Side-chain requirements of a nanobody against a Natronococcus DUF7344 protein

The site on this DUF7344 domain-containing protein from Natronococcus posed a mixed chemical problem. A binder had to cover a small nonpolar patch on the strands, satisfy exposed backbone groups nearby, and accommodate the acidic side chains of the surrounding helices and loops. All structures and changes in binding described here were predicted, and none was measured.

Target sequence: MGSENYTVSVSHRSDEILSSLSNTQRRRVMLYLQQEGPASKSEIAHQLITWKYDSHSDEISDKAVKRVKMNLHHKHLPELKDAGLVEYDRRSEMVLVRDLPELAELCLDHCESADLPS

Starting nanobody: QVQLQESGGGLVQAGGSLRLSCAASERLSSNSFTGWFRQAPGREREFLAQISYDGEKIYYAESVKDRTTISRDNAKNTVYLEMNNLNADDTGIYFCAALVPNPRRPGRKKYYWGQGTQVTVSS

Predicted starting complex, target first:
């Protein structure tokens, strides 16, 4: 019995997924949503800041949260939505994880230990 | 493994209402979410609404929020969707989906899908 050659099919869809997940903050958004389910942009921003500073601190300023929310709104959430990984409702500011393709799951699995605090 | 069964689809007149049920084969985790999606022929699946297990977090797609209600009865393991003022654009297959803890990826959740129920809006 001969073995078949494995064929790797690279498509624009795979490129979109990999590009969207090539950023630590975007992967952290996905991990948070998979852990907690639907969340507001504000809840996501607070968690990203907490992971960045590796602390729970009253020192997290309103200004820092606002800056992270701006980056989520203008950059990260649109890129994740365009890749088909989240639903993002700009009016309600709610974010839902979508049913993830296996490639996205594998990317998140591989990077999780580096992306999240131990 | 969780199985979801939709019911309540069928033919509805324009201007009418739909009421769908989604029964789960077993009690879902308290940190799960259950929702409704739909798919018209030739179009991508569209999010409609989602509700947390305790009913305290409810989310609606902007396009349908004014005429849509999601609710649940945990004693029956059932989630309901009501949508009013239907039109031809509401025709499609309506899917129930549950976002529940993923046993293969601890700490993360995954979707389980029903088979869908057809809703057809006649003009």
């Amino acid at each position: 019995m001969g073995s078949e050659n494995y064929t790797v099919s690279v498509s624009h869809r795979s490129d979109e997924i990999l590009s969207s997940l090539s950023n630590t903050q975007r992967r952290r958004v996905m991990l948070y949503l998979q852990q907690e389910g639907p969340a507001s942009k504000s809840e996501i921003a607070h968690q990203l800041i907490t992971w960045k500073y590796d602390s729970h601190s009253d020192e997290i300023s309103d200004k820092a949260v606002k800056r992270v929310k701006m980056n989520l709104h203008h950059k990260h959430l649109p890129e994740l939505k365009d890749a088909g990984l989240v639903e993002y409702d700009r009016r309600s500011e709610m974010v839902l994880v979508r049913d993830l393709p296996e490639l996205a799951e594998l990317c998140l699995d591989h990077c999780e230990s580096a992306d999240l605090p131990s | 493994q969780v199985q979801l069964q939709e019911s309540g689809g069928g033919l509805v007149q324009a201007g009418g209402s739909l009421r769908l049920s989604c029964a789960a084969s077993e009690r879902l985790s308290s940190n799960s979410f259950t929702g409704w999606f739909r798919q018209a022929p030739g179009r991508e699946r569209e999010f409609l609404a989602q509700i947390s297990y305790d009913g305290e977090k409810i989310y609606y797609a902007e396009s349908v929020k004014d005429r849509t209600t999601i609710s649940r009865d945990n004693a029956k393991n059932t989630v309901y969707l009501e949508m009013n003022n239907l039109n031809a654009d509401d025709t499609g297959i309506y899917f129930c989906a549950a976002l529940v803890p993923n046993p293969r990826r601890p700490g993360r959740k995954k979707y389980y899908w029903g088979q869908g129920t057809q809703v057809t809006v006649s003009s």

Numbering is sequential along each chain and follows no antibody scheme. Initially, binder F33, F47 and Y59 covered target G37, P38, M94 and L96. In the binder's CDR3, R105 and R108 formed salt bridges to an acidic helix, K109 paired its backbone with that of target Q34, and Y111 lay against target V97, R98 and D99, hydrogen-bonding to the V97 backbone.

1. Incorporating L99V, R105L and Y111F was predicted to reduce affinity greatly. No reliable pose emerged. The substitutions removed the charge that had paired with target E102, E105 and D109, along with the tyrosine hydroxyl near target V97. Either loss could have mattered, as could shortening binder L99.

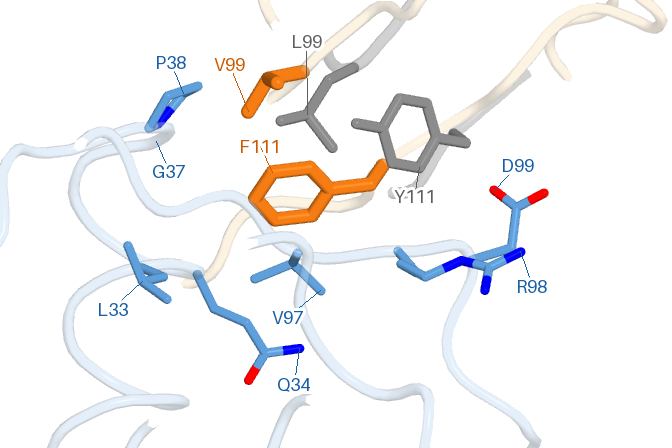
Y111F and L99V near target G37, P38 and V97 to D99, with old side chains gray, new ones orange and target residues blue. These views use one predicted model apiece and draw its polar contacts as dashes; the discussion ignores those that don't recur across predictions.

2. The complex bearing F33L and Q50I was predicted to be tighter than the starting one. In CDR1, L33 kept the packing on target P38 but not on G37, while I50 in CDR2 only grazed target L96. Removing a polar amide beside this nonpolar patch may have helped, as may a new salt bridge from binder R108 to target E105. Both substitutions were carried forward.

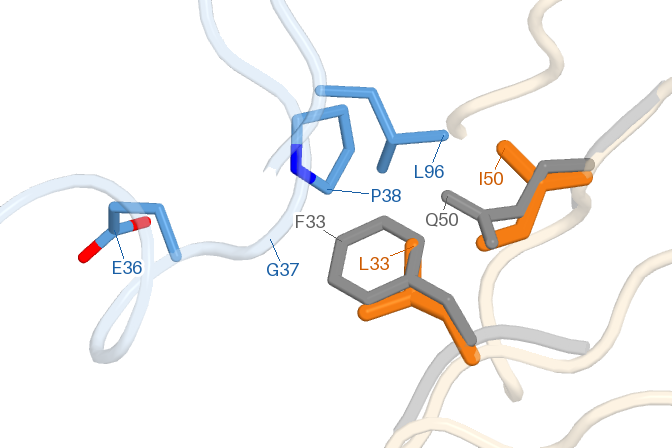
F33L and Q50I beside target E36, G37, P38 and L96.

3. In the modelling, I50L, Y59F and G107S appeared to boost binding further. Binder L50 now rested against target L96, suggesting that leucine's branching fitted better than isoleucine's. Binder F59 still covered target P38 and M94, and S107 remained peripheral. Among other shifts, binder F47 gained a backbone hydrogen bond to target E87 and R105 a salt bridge to target E112, while binder E62 lost one to target R91. All three substitutions were retained in the new best design so far.

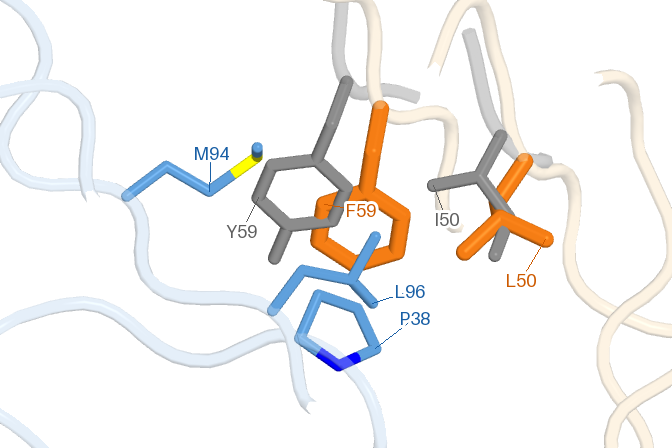
Y59F and I50L beside target P38, M94 and L96.

4. Much weaker binding was computed for F59Y, K109V and Y111W. The binder could not be placed with confidence. Its K109 had hydrogen-bonded to the backbone of target Q34 and Q35, and a β-branched valine might have disturbed that arrangement, particularly with a bulkier ring two residues away.

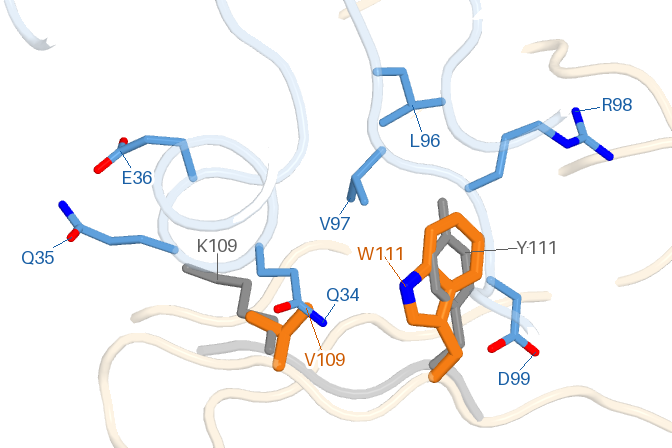
Y111W and K109V, laid onto the earlier design's pose, near target Q34 to E36 and L96 to D99.

5. Introducing F59Y, S107G and Y111W lowered the predicted affinity. Binder positions 59 and 107 kept their contacts. W111 retained a hydrogen bond to the target V97 backbone but packed against L96 in place of V97. Binder R45 lost its backbone hydrogen bond to target R98, and W113 its packing on target D99, suggesting that the larger indole displaced its neighbours.

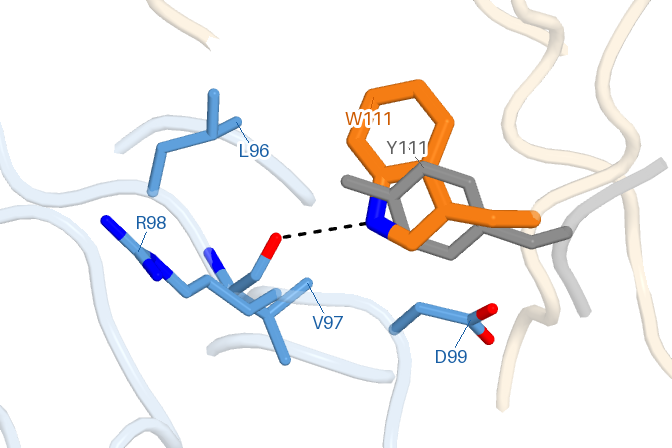
Y111W beside target L96, V97, R98 and D99.

6. With L99Y, R108K and Y111I, the modelled complex was far looser than with the best design so far. Binder K108 preserved the salt bridges to target D109 and E112 but lost arginine's packing on L31. Binder I111 held only target V97, whose backbone now bonded to binder Y99. Preserving the charge and replacing the hydrogen bond apparently did not make up for the lost contacts.

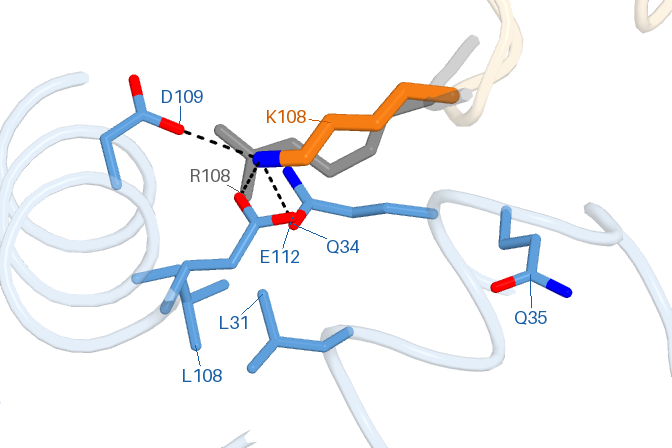
R108K among target L31, Q34, D109 and E112.

7. According to the calculations, F59G, R105T and Y111V severely compromised binding. No dependable complex was obtained. The design lacked the ring that had covered target P38 and M94, a charge facing target D109 and E112, and the tyrosine along target V97 to D99, so several losses may have combined.

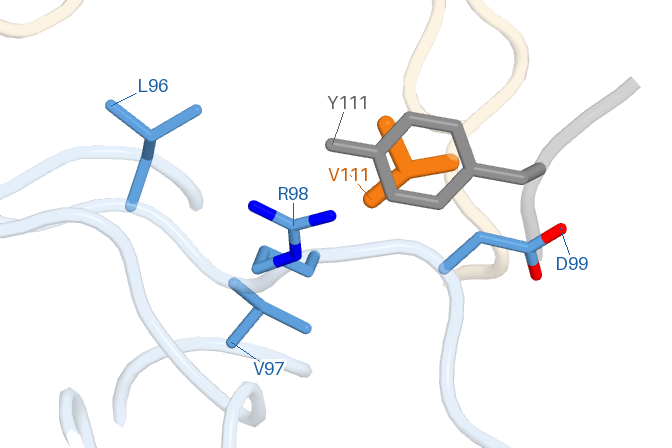
Y111V near target L96 to D99.

8. The computed result for L33R, L99Y and Y111D was far weaker binding. Binder R33 formed a salt bridge with target E36, and Y99 lay on target G37 and P38, but D111 brought a carboxylate close to target D99. The pose shifted, and binder F47 left target L96. Charge repulsion plausibly added to the cost of losing the tyrosine ring.

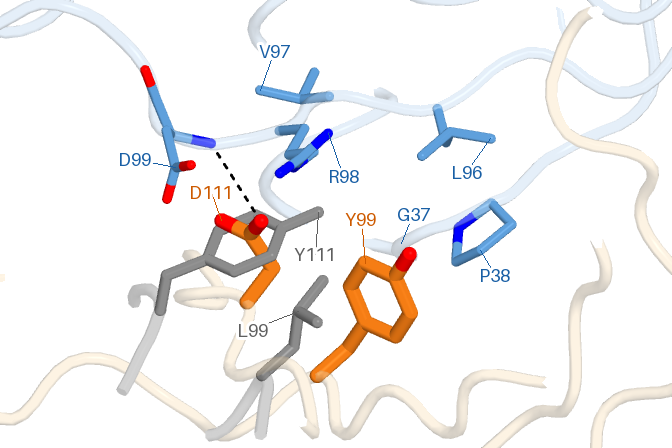
Y111D and L99Y beside target G37, P38 and L96 to D99.

9. Incorporating L50S, F59V and Y111F was expected to cut affinity sharply. The binding geometry was left uncertain. Smaller side chains at binder positions 50 and 59 would probably cover less of target P38, M94 and L96, while phenylalanine at 111 could offer no side-chain hydrogen bond.

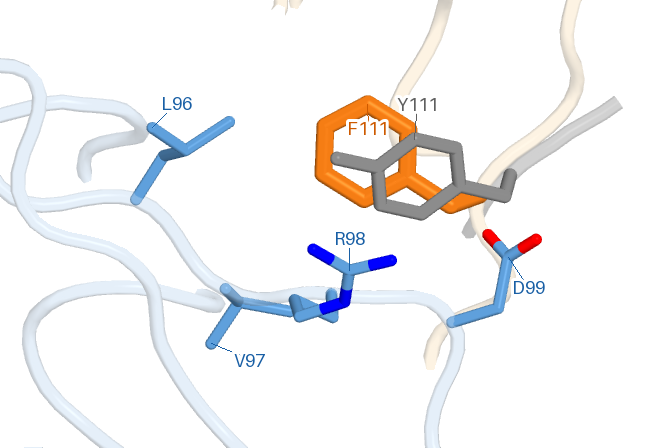
Y111F near target L96 to D99.

10. The binder bearing L99D, S107Y and Y111M formed a much looser predicted complex. Its M111 lay on target P38 and L96 without the hydrogen bond to V97, its D99 placed a charge against nonpolar target P38, and its Y107 made only marginal contact. Binder R45 and F47 also lost their backbone hydrogen bonds, so the disturbance seemed to extend into the framework.

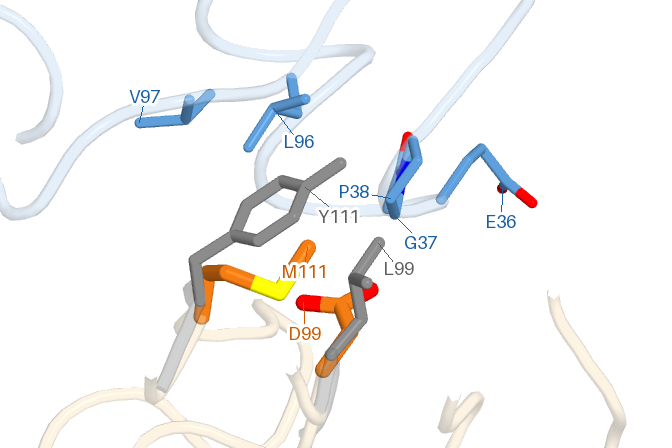
Y111M and L99D near target P38, L96 and V97, with the old binder laid onto the new pose.

11. In the modelling, F59I and S107L appeared to impair binding greatly. Binder I59 only brushed target P38 and M94, and L107 added little contact. The pose moved, and even the unchanged binder Y111 lost its hydrogen bond to target V97. A flat ring at position 59 may help seat the nanobody, although this pair did not isolate its effect.

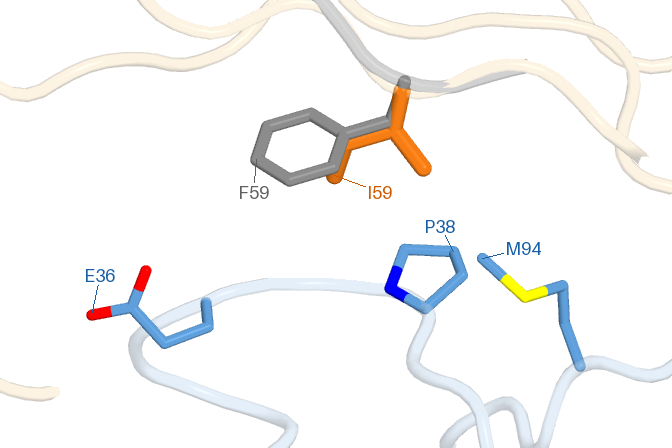
F59I near target E36, P38 and M94, with the old binder laid onto the new pose.

12. Essentially unaltered binding was computed for F59Y and S107G. Either ring covered target P38 and M94, and binder R105 exchanged target E112 for E102 and E105. The pair was not adopted. Because design 5 differed from this one only by Y111W, its weaker predicted binding could be assigned to the tryptophan.

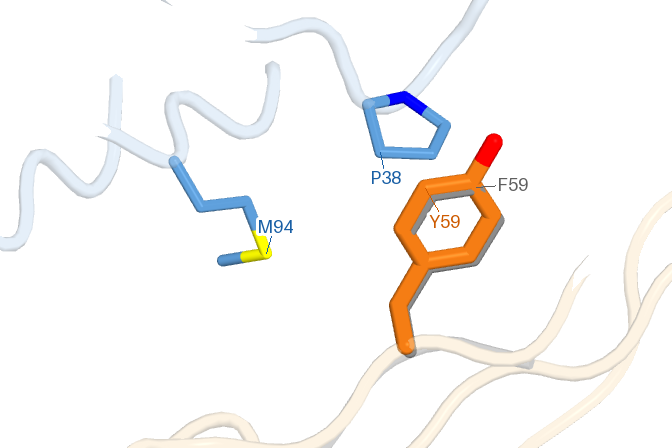
F59Y beside target P38 and M94.

13. Introducing F59W, L99V and Y111G greatly reduced the predicted affinity. Binder W59 kept target M94 but lost P38, and V99 met target L96. G111 made a main-chain hydrogen bond with target D99, but had no side chain to replace the tyrosine's packing. Binder F47 moved from target E87 and L96 to D89, consistent with a poorer fit across the strands.

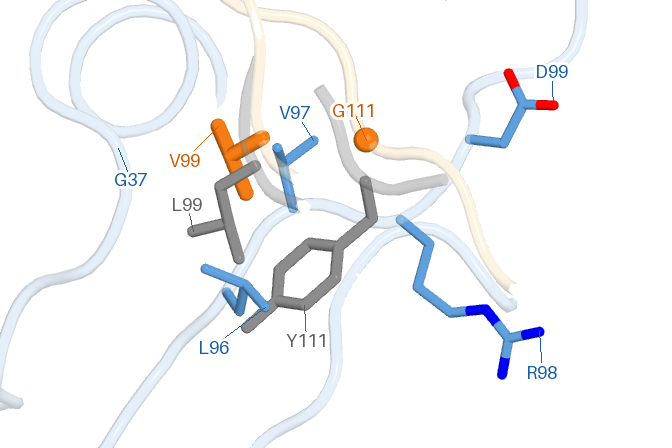
Y111G and L99V near target G37 and L96 to D99, with the old binder laid onto the new pose.

14. The complex with L33H, S107G and Y111F was modelled as far looser than with the best design so far. Binder H33 packed against target P38, and F111 still lay on target R98 and D99 but lost both packing and hydrogen bonding at V97. Since S107G had been tolerated in design 12, the missing hydroxyl was a likely cause, though the histidine could not be excluded.

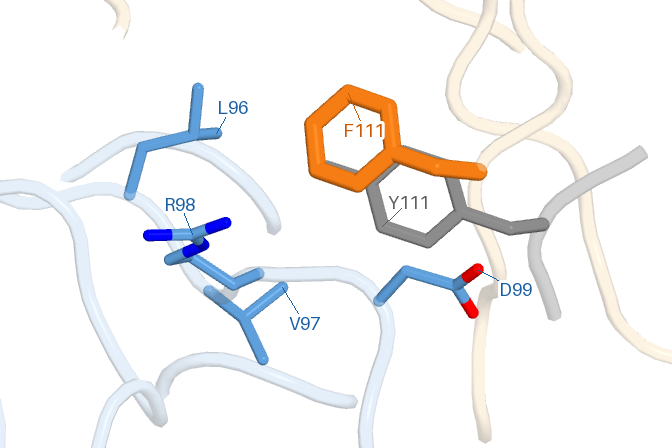
Y111F beside target L96, V97, R98 and D99.

15. According to the calculations, F59S, R108I and K109H weakened binding severely. No trustworthy pose was available to explain this. Isoleucine could not reproduce the polar bonds from binder R108 to target Q34, D109 and E112, and the other substitutions removed the ring over target P38 and altered the residue paired with the target Q34 backbone.

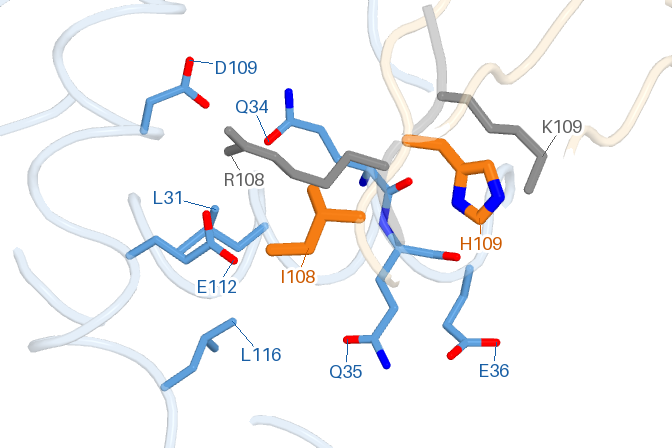
R108I and K109H near target L31, Q34, Q35, D109 and E112.

16. The computed result for R105P and R108F was much weaker binding. The model settled on no convincing arrangement. Both arginines had paired with target D109 and E112, so losing their charges probably deprived CDR3 of its hold on the acidic helix. Proline may also have distorted the loop.

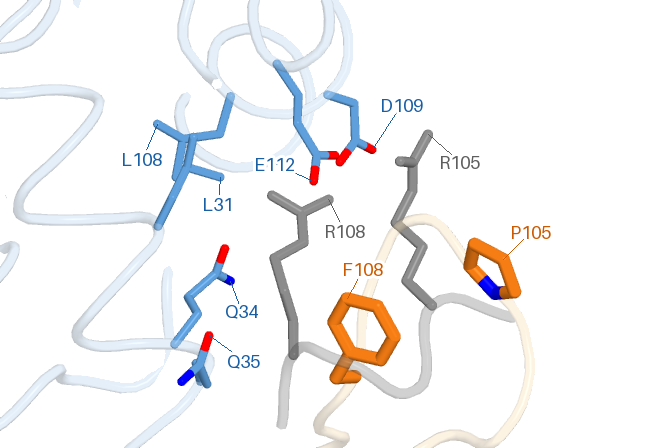
R108F and R105P, laid onto the earlier design's pose, near target L31, Q34, D109 and E112.

Design 3 was the best overall. It differed from the start by F33L, Q50L, Y59F and G107S, and was predicted to bind far better, through a confidently modelled interface.

Final nanobody: QVQLQESGGGLVQAGGSLRLSCAASERLSSNSLTGWFRQAPGREREFLALISYDGEKIFYAESVKDRTTISRDNAKNTVYLEMNNLNADDTGIYFCAALVPNPRRPSRKKYYWGQGTQVTVSS

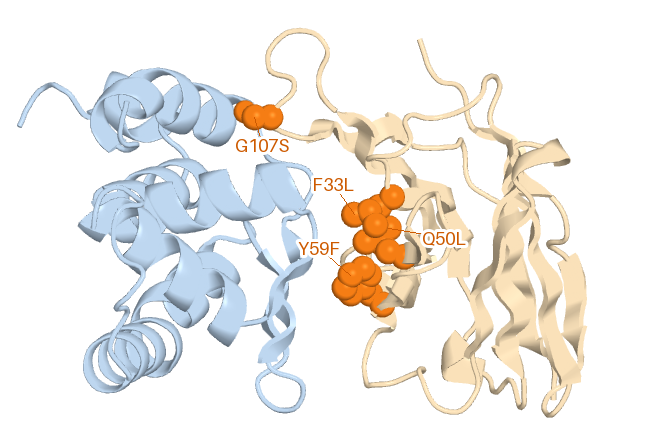
The final complex, with the target pale blue, the binder pale orange and side chains that differ from the start as orange spheres.

The predictions favored nonpolar cover for target P38, M94 and L96, supplied by binder F37 and F47, leucine at 50, and phenylalanine or tyrosine at 59. They favored keeping arginines at binder positions 105 and 108 opposite the acidic helix, and K109 against the backbone of target Q34 and Q35. Along target V97 to D99, they favored tyrosine at binder position 111, which combined ring packing with a hydrogen bond and was flanked by binder R45 and W113. Every design replacing that tyrosine fared worse, although only tryptophan's effect was isolated. With the caution that the other substitutions were tested in groups, the predictions argued against removing the arginines, placing small or nonaromatic residues at 59, putting serine at 50, or introducing acidic side chains at binder positions 99 and 111.